Client: My target is an immunity protein 63 domain-containing protein from Listeria: MDFYKEVEKTFKGYEQKHQLKLTKIDNNEVAFIGENYALGIGWSMDGIDLHYFTLDNLKLCKFSLDNLLNRKLTKIEREGILPSTTIYEKIINELIICERGFNNHFQELLMGETLSDYDNKEFVSNLEKSIIERELLPR

My starting design is a 66-residue minibinder: MTKYLEFLRKYMNEAGITFVPNYVVKEVIEKMKKKAKGLSDEESAKLLKEIAKKVFKKNGVKTNED

Predicted structure:
Amino acid sequence: MDFYKEVEKTFKGYEQKHQLKLTKIDNNEVAFIGENYALGIGWSMDGIDLHYFTLDNLKLCKFSLDNLLNRKLTKIEREGILPSTTIYEKIINELIICERGFNNHFQELLMGETLSDYDNKEFVSNLEKSIIERELLPR
Amino acid sequence: MTKYLEFLRKYMNEAGITFVPNYVVKEVIEKMKKKAKGLSDEESAKLLKEIAKKVFKKNGVKTNED
């Protein structure tokens, strides 16, 4: 599975609409990098992982969006999605649900509203620092 | 560990569940590691359904009917 291509297809138009650049982090993680934040989208054996990245005192911080999205999702975002039989189908279906969730409930976040929920703060990998932090730092 | 994820996907399919956050999946798997020692595959799959039902309810995981 080419995860970058699956995200690019499912989130078509986000780069232009939200002034973001879709960037590959590794084979299982991509990020939509904007001026002041980035949205991380990854997958693992368990499913889709969602993150919000921002700078705090010129240092990259990473926050999970998974709980927030789960609380916001309704029947509308799951409409027409069938239970999956393979991990690949599960990942593709969860991407669609996540995109619908962002589109329906997270417009303020997509316009750059800052998150700072310390309870959801996660470790930032070296790849995330070298790619996302570099792009978010002032020139 | 892969075995438990396969049991979980089967349960989700049977229960009409199309989205589960990874942190919820991880909680189910962690509980299985502690409680499924020495169980057969059939016993583990049955236990996993019981654990997943409770953990999903606790964390607000929705079915297609919710």
């Amino acid at each position: 599975m080419d995860f970058y291509k699956e995200v690019e297809k499912t989130f078509k138009g986000y780069e232009q609409k939200h002034q973001l650049k879709l960037t590959k982090i590794d084979n299982n993680e991509v990020a939509f990098i904007g001026e002041n934040y980035a949205l991380g989208i990854g997958w693992s054996m368990d499913g889709i992982d969602l993150h919000y990245f921002t700078l705090d005192n010129l240092k990259l911080c990473k926050f999970s969006l998974d709980n927030l999205l789960n609380r916001k999702l309704t029947k509308i975002e799951r409409e027409g999605i069938l239970p999956s039989t393979t991990i690949y189908e599960k990942i593709i279906n969860e991407l669609i649900i996540c995109e619908r969730g962002f589109n329906n409930h997270f417009q303020e976040l997509l316009m750059g509203e800052t998150l700072s929920d310390y309870d959801n703060k996660e470790f930032v990998s070296n790849l995330e620092k070298s790619i996302i932090e570099r792009e978010l730092l002032p020139r | 560990m892969t075995k438990y994820l396969e049991f979980l996907r089967k349960y989700m399919n049977e229960a009409g569940i199309t989205f589960v956050p990874n942190y919820v999946v991880k909680e189910v798997i962690e509980k299985m590691k502690k409680k499924a020692k020495g169980l057969s595959d059939e016993e583990s799959a049955k236990l996993l359904k019981e654990i997943a039902k409770k953990v999903f309810k606790k964390n607000g995981v929705k079915t297609n009917e919710d």

How does it sit?

Consultant: Its first helix lies against target M45, D46, P83, I87 and K90. In the following loop, binder F19 nestles among target L73, E94, I97 and C98. The second helix meets the target's strands around S44 and D49, and the tail reaches target N70 and R78. All structures and outcomes here are a model's predictions, plausible but not measured.

Client: The first trial pairs G60L with E65M. Binder G60 grazes target N70, and E65 has no steady partner. Does this compromise binding?

Consultant: Yes, predicted binding falls, so the starting design remains the baseline, our best so far. No reliable pose emerges. The tail may need glycine's flexibility, but either mutation could be responsible.

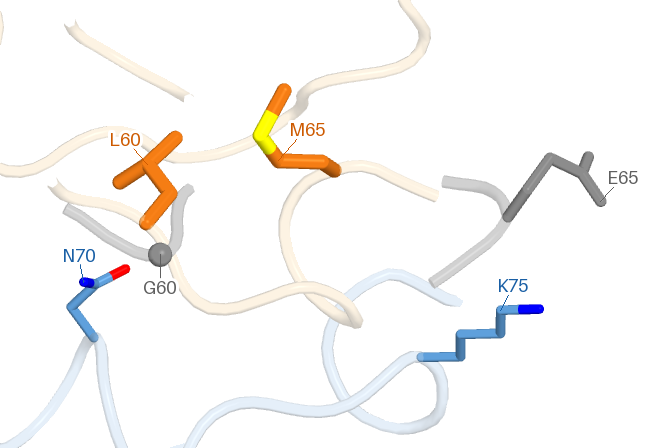
G60L and E65M near target N70 and K75, with old side chains gray, new ones orange and target residues blue. These views use one predicted model apiece and draw its polar contacts as dashes; the text counts only contacts that most of the models share.

Client: I'm thinking about N22K with Y23K. Binder N22 hydrogen-bonds to target S44, G47 and D49, while Y23 lies against target D66 and bonds to N67. Worth it?

Consultant: Probably not; binding is predicted to fall sharply. The model cannot place this variant confidently. Changing both neighbors may disturb too much of the second helix's footing.

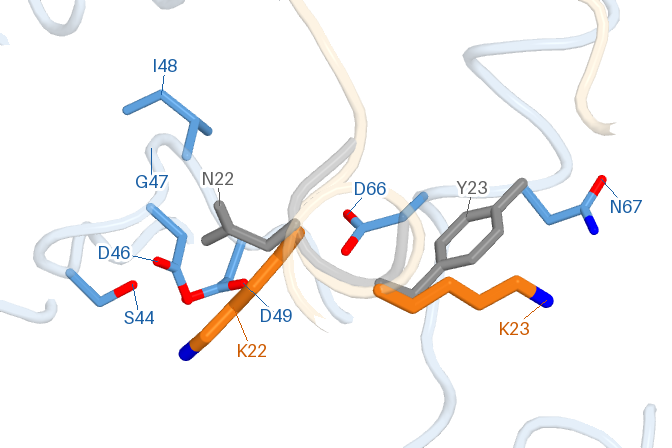
N22K and Y23K overlaid on the baseline pose, near target S44, D49, D66 and N67.

Client: Should Y23K be avoided alongside R9K? Binder R9 rests on target I87 and K90.

Consultant: Yes, predicted binding drops steeply, with no dependable pose. Lysine keeps arginine's charge but cannot mimic tyrosine's ring. That makes Y23K the shared suspect, though it is never tested alone.

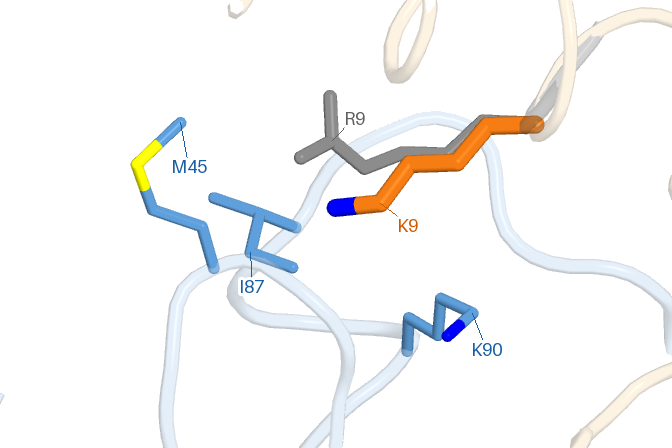
R9K overlaid on the baseline pose, near target M45, I87 and K90.

Client: Would Y23E with T63L outcompete the baseline? Besides Y23's contacts, that involves binder T63, whose backbone bonds to target R78.

Consultant: No, it is predicted to lose badly, and its placement is uncertain. With either charge at binder position 23 faring poorly, I suspect the ring matters, although T63L may contribute.

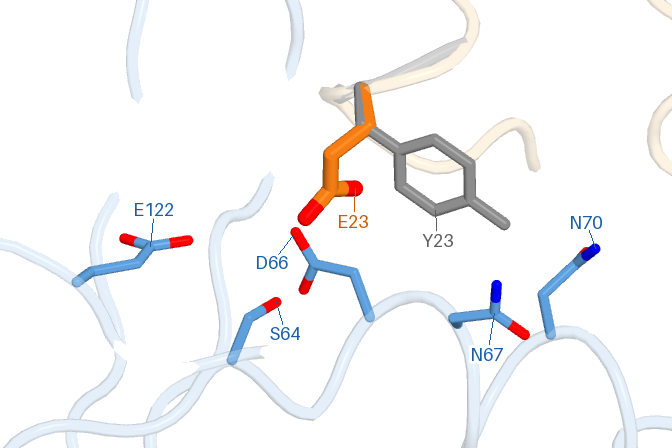
Y23E overlaid on the baseline pose, near target D66, N67 and N70.

Client: Would M12E with N64D hurt the grip? Binder M12 leans on target K90, and N64 brushes target K75, R78, I81 and P83.

Consultant: No, the predicted grip improves, and this becomes the baseline. E12 forms a salt bridge with target K90, despite sitting near the target's acidic D46. D64 only skims target K75 and R78, while the backbones of binder V20 and G60 gain hydrogen bonds to target E94 and N70. The bridge is an appealing explanation, but the mutations share the credit.

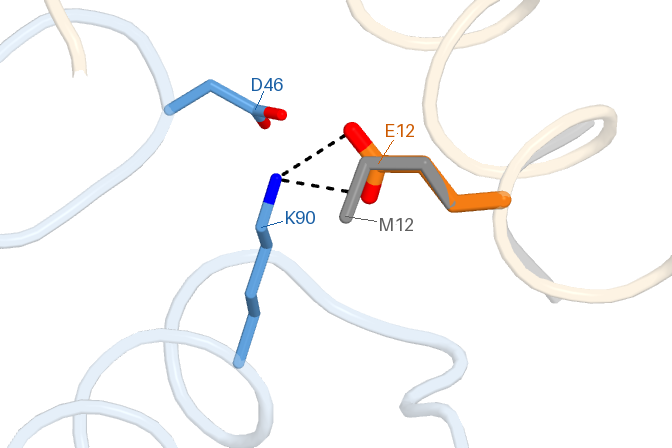
M12E near target D46 and K90.

Client: Do E12A and E65Y reduce the hold? Binder E12 makes that bridge, and E65 just reaches target K75.

Consultant: Yes, the modelled hold weakens. Neither new residue keeps a steady contact, and binder G60 loses its bond to target N70. Binder D64 gains a salt bridge with target R78, apparently too little to offset losing the one to K90.

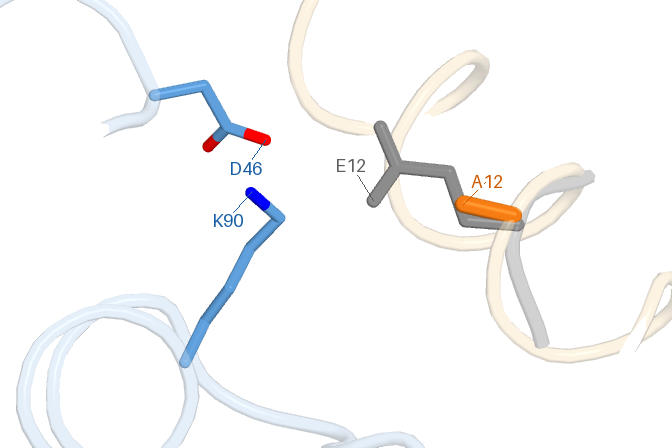
E12A near target D46 and K90.

Client: Does G16K with N22K compromise binding? Binder G16 grazes target P83, and N22 has its hydrogen bonds around target S44.

Consultant: Yes, binding is expected to weaken. K16 finds no lasting partner. K22 bonds to target S44 and forms a salt bridge with D49, but binder L5 and R9 lose their contacts with target D46, including R9's salt bridge. The cost could come from that rearrangement or from losing the loop's glycine.

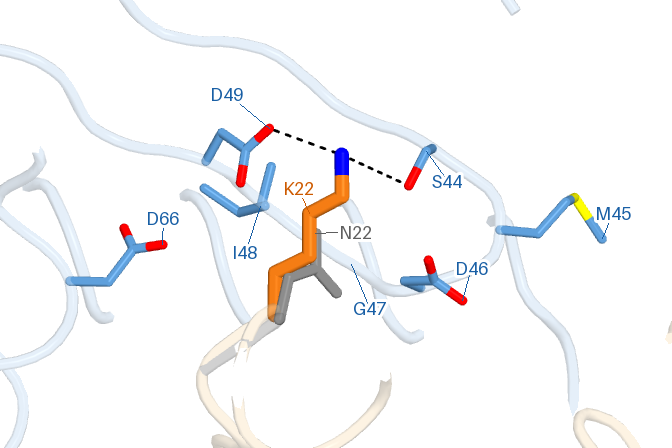
N22K near target S44, D46, G47 and D49.

Client: Is N13F with P21Y worth trying? Binder N13 sits against target P83, and P21 against target N70.

Consultant: Probably not; a large loss is predicted, with no convincing pose. Big rings may crowd these sites, and proline may help shape the loop.

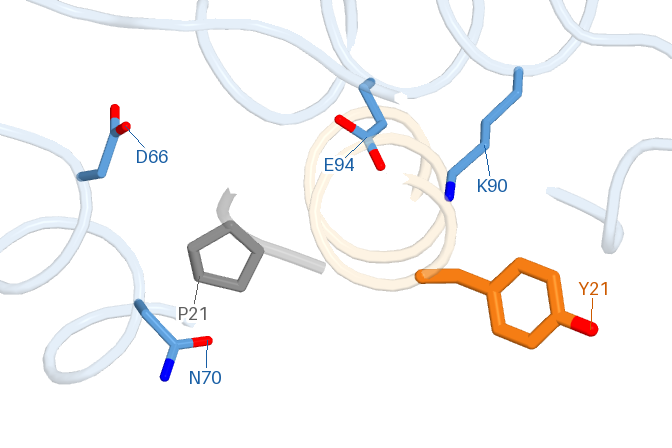
P21Y overlaid on the baseline pose, near target D66, N70, K90 and E94.

Client: Should R9E with K26M be avoided? Binder R9 pairs with target D46 and rests on I87 and K90, while K26 touches target M45.

Consultant: Yes, computed binding drops sharply, and no pose is trustworthy. Removing two positive charges and adding a negative one near target D46 plausibly turns attraction into repulsion.

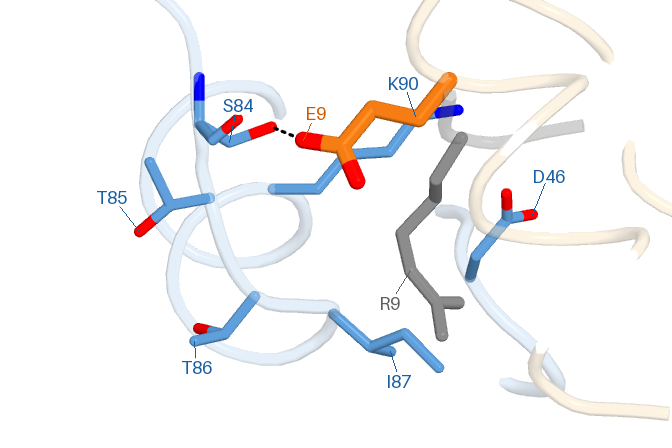
R9E near target D46, I87 and K90.

Client: Would E12K with T63P outcompete the baseline? Binder E12 pairs with target K90, and T63's backbone bonds to target R78.

Consultant: No, it is expected to trail far behind. The pose is unresolved, but lysine would probably repel target K90, and proline could distort the tail.

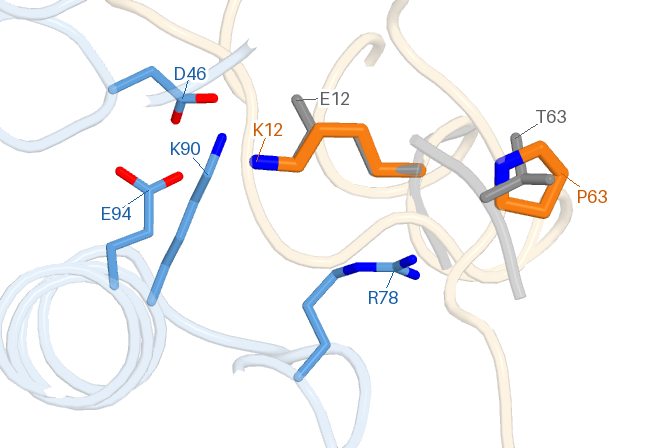
E12K and T63P overlaid on the baseline pose, near target D46, R78, K90 and E94.

Client: Would L5E with N22K hurt the grip? Binder L5 lies on target M45 and D46, and N22 still bonds to target S44, G47 and D49.

Consultant: No, the modelled grip improves, giving a new baseline. K22 bonds to target S44, lies along D46, G47 and I48, and forms a salt bridge with D49. E5 still touches target M45, though it sits near the like-charged D46. Binder R9 trades its bridge to D46 for contacts with target S84 and T85, including a hydrogen bond to S84's backbone. Since N22K also appears in losing variants, its value seems to depend on the accompanying mutation.

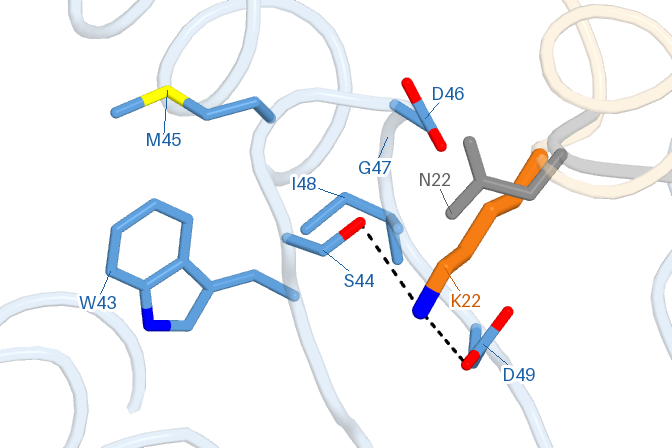
N22K near target S44, D46, G47, I48 and D49.

Client: Do E12L and T63L reduce the hold? Binder E12 still bridges to target K90, now near target E94, and T63 keeps its backbone bond to target R78.

Consultant: Yes, the predicted hold is much weaker, with no settled pose. Leucine cannot form the salt bridge. However, the uncharged M12 is tolerated in the starting design, so shape or T63L may also matter.

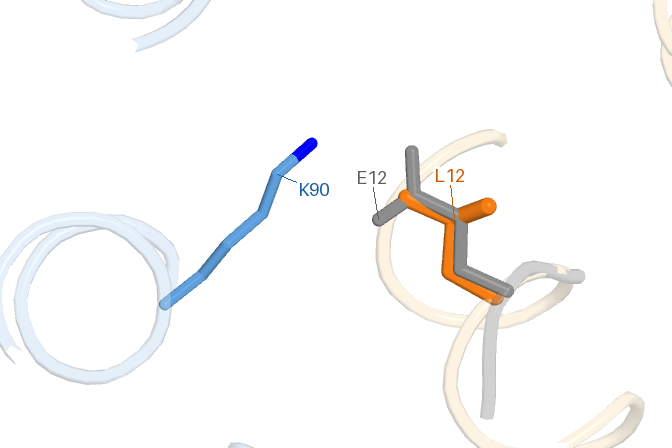
E12L overlaid on the baseline pose, near target K90.

Client: Does N13T with V20K compromise binding? Binder N13 touches target P83 and bonds to S84's backbone, while V20's backbone bonds to target E94.

Consultant: Yes, severely, in the prediction, and the pose is uncertain. Threonine may not reach target S84, and lysine could unsettle the loop carrying binder F19.

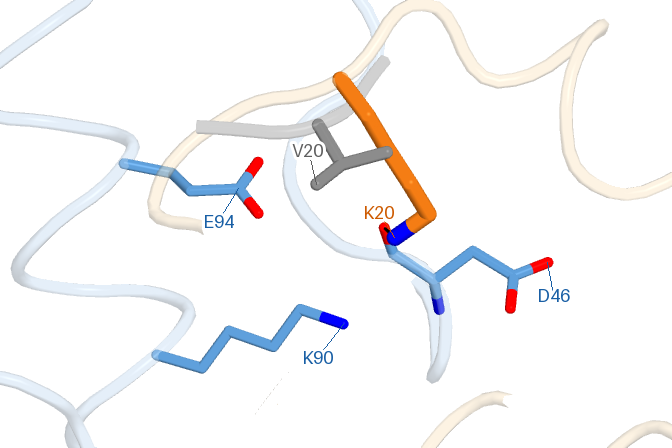
V20K near target D46, K90 and E94.

Client: I'm considering K22D with I29V. Binder K22 bridges to target D49, and I29 brushes target D46. Worth it?

Consultant: Probably not; binding is expected to fall a long way, with no credible pose. Aspartate would face the target's acidic D46 and D49, a likelier problem than trimming a marginal contact.

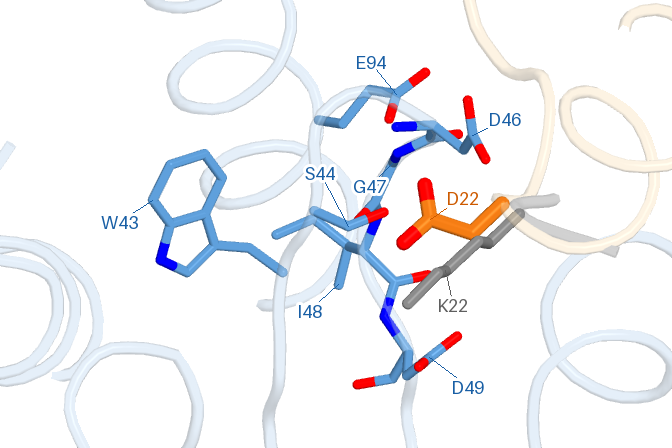
K22D overlaid on the baseline pose, near target S44, D46 and D49.

Client: Should E12D with V25I be avoided? Binder E12 has its bridge to target K90, and V25 presses against target D46.

Consultant: Yes, modelled binding drops steeply, and the binder has no reliable placement. Both mutations are conservative, yet aspartate may be too short for the bridge, or isoleucine too bulky.

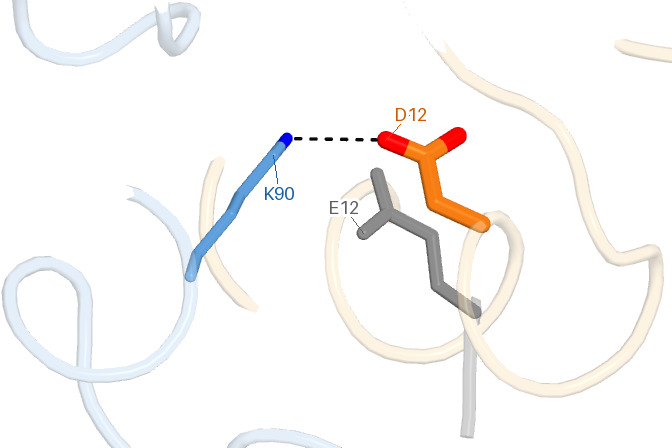
E12D near target K90.

Client: Would E5L with K62L outcompete the baseline? Binder E5 touches target M45, and K62 bonds to the backbones of target R71 and L73.

Consultant: No, it is predicted to lose by a wide margin. L5 keeps the M45 contact. L62 instead lies against target T74, K75 and R78, bonding to R78 through its backbone, while binder K22 and K26 lose contacts with target G47 and D46 respectively. Losing lysine's hydrogen bonds may matter, but reverting position 5 could too.

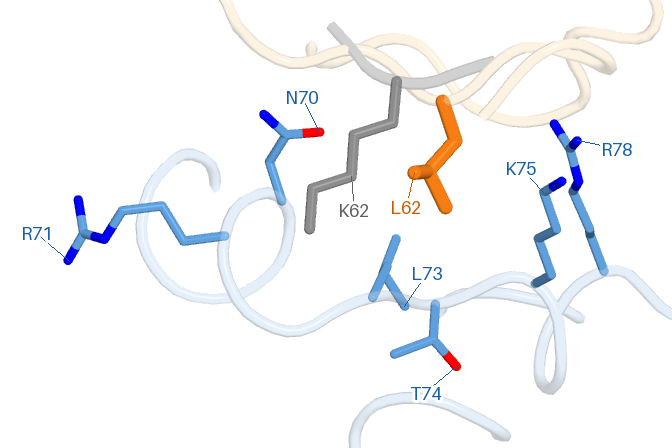
K62L near target R71, L73, T74, K75 and R78.

Client: Which design is best overall?

Consultant: The one carrying L5E, M12E, N22K and N64D, predicted to bind far better than the start, with a confidently modelled interface: MTKYEEFLRKYENEAGITFVPKYVVKEVIEKMKKKAKGLSDEESAKLLKEIAKKVFKKNGVKTDED

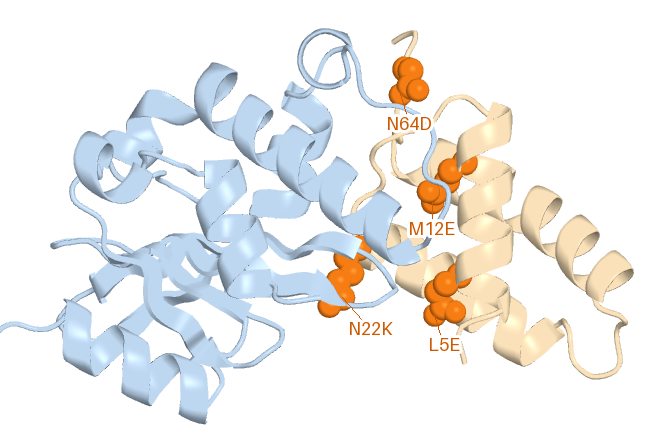
The final complex, with the target pale blue, the binder pale orange and changed side chains as orange spheres.

Client: What does this target want from a binder?

Consultant: With the caveat that every mutation comes paired, the predictions favor glutamate at binder position 12, reaching target K90, and lysine at 22, facing target D49, together with glutamate at 5. They favor keeping binder R9 and N13 for hydrogen bonds to the target's backbone around S84, and Y23's ring against target D66 and N67. Binder F19 occupies a largely hydrophobic patch, though no trial changes it. Binder V20, G60 and T63 bond through their backbones, and K62 offers a polar tip to the backbones of target R71 and L73.

On the binder, the predictions argue against acids at 9 or 22, charges at 23, shorter or positive side chains at 12, and large rings at 13 and 21.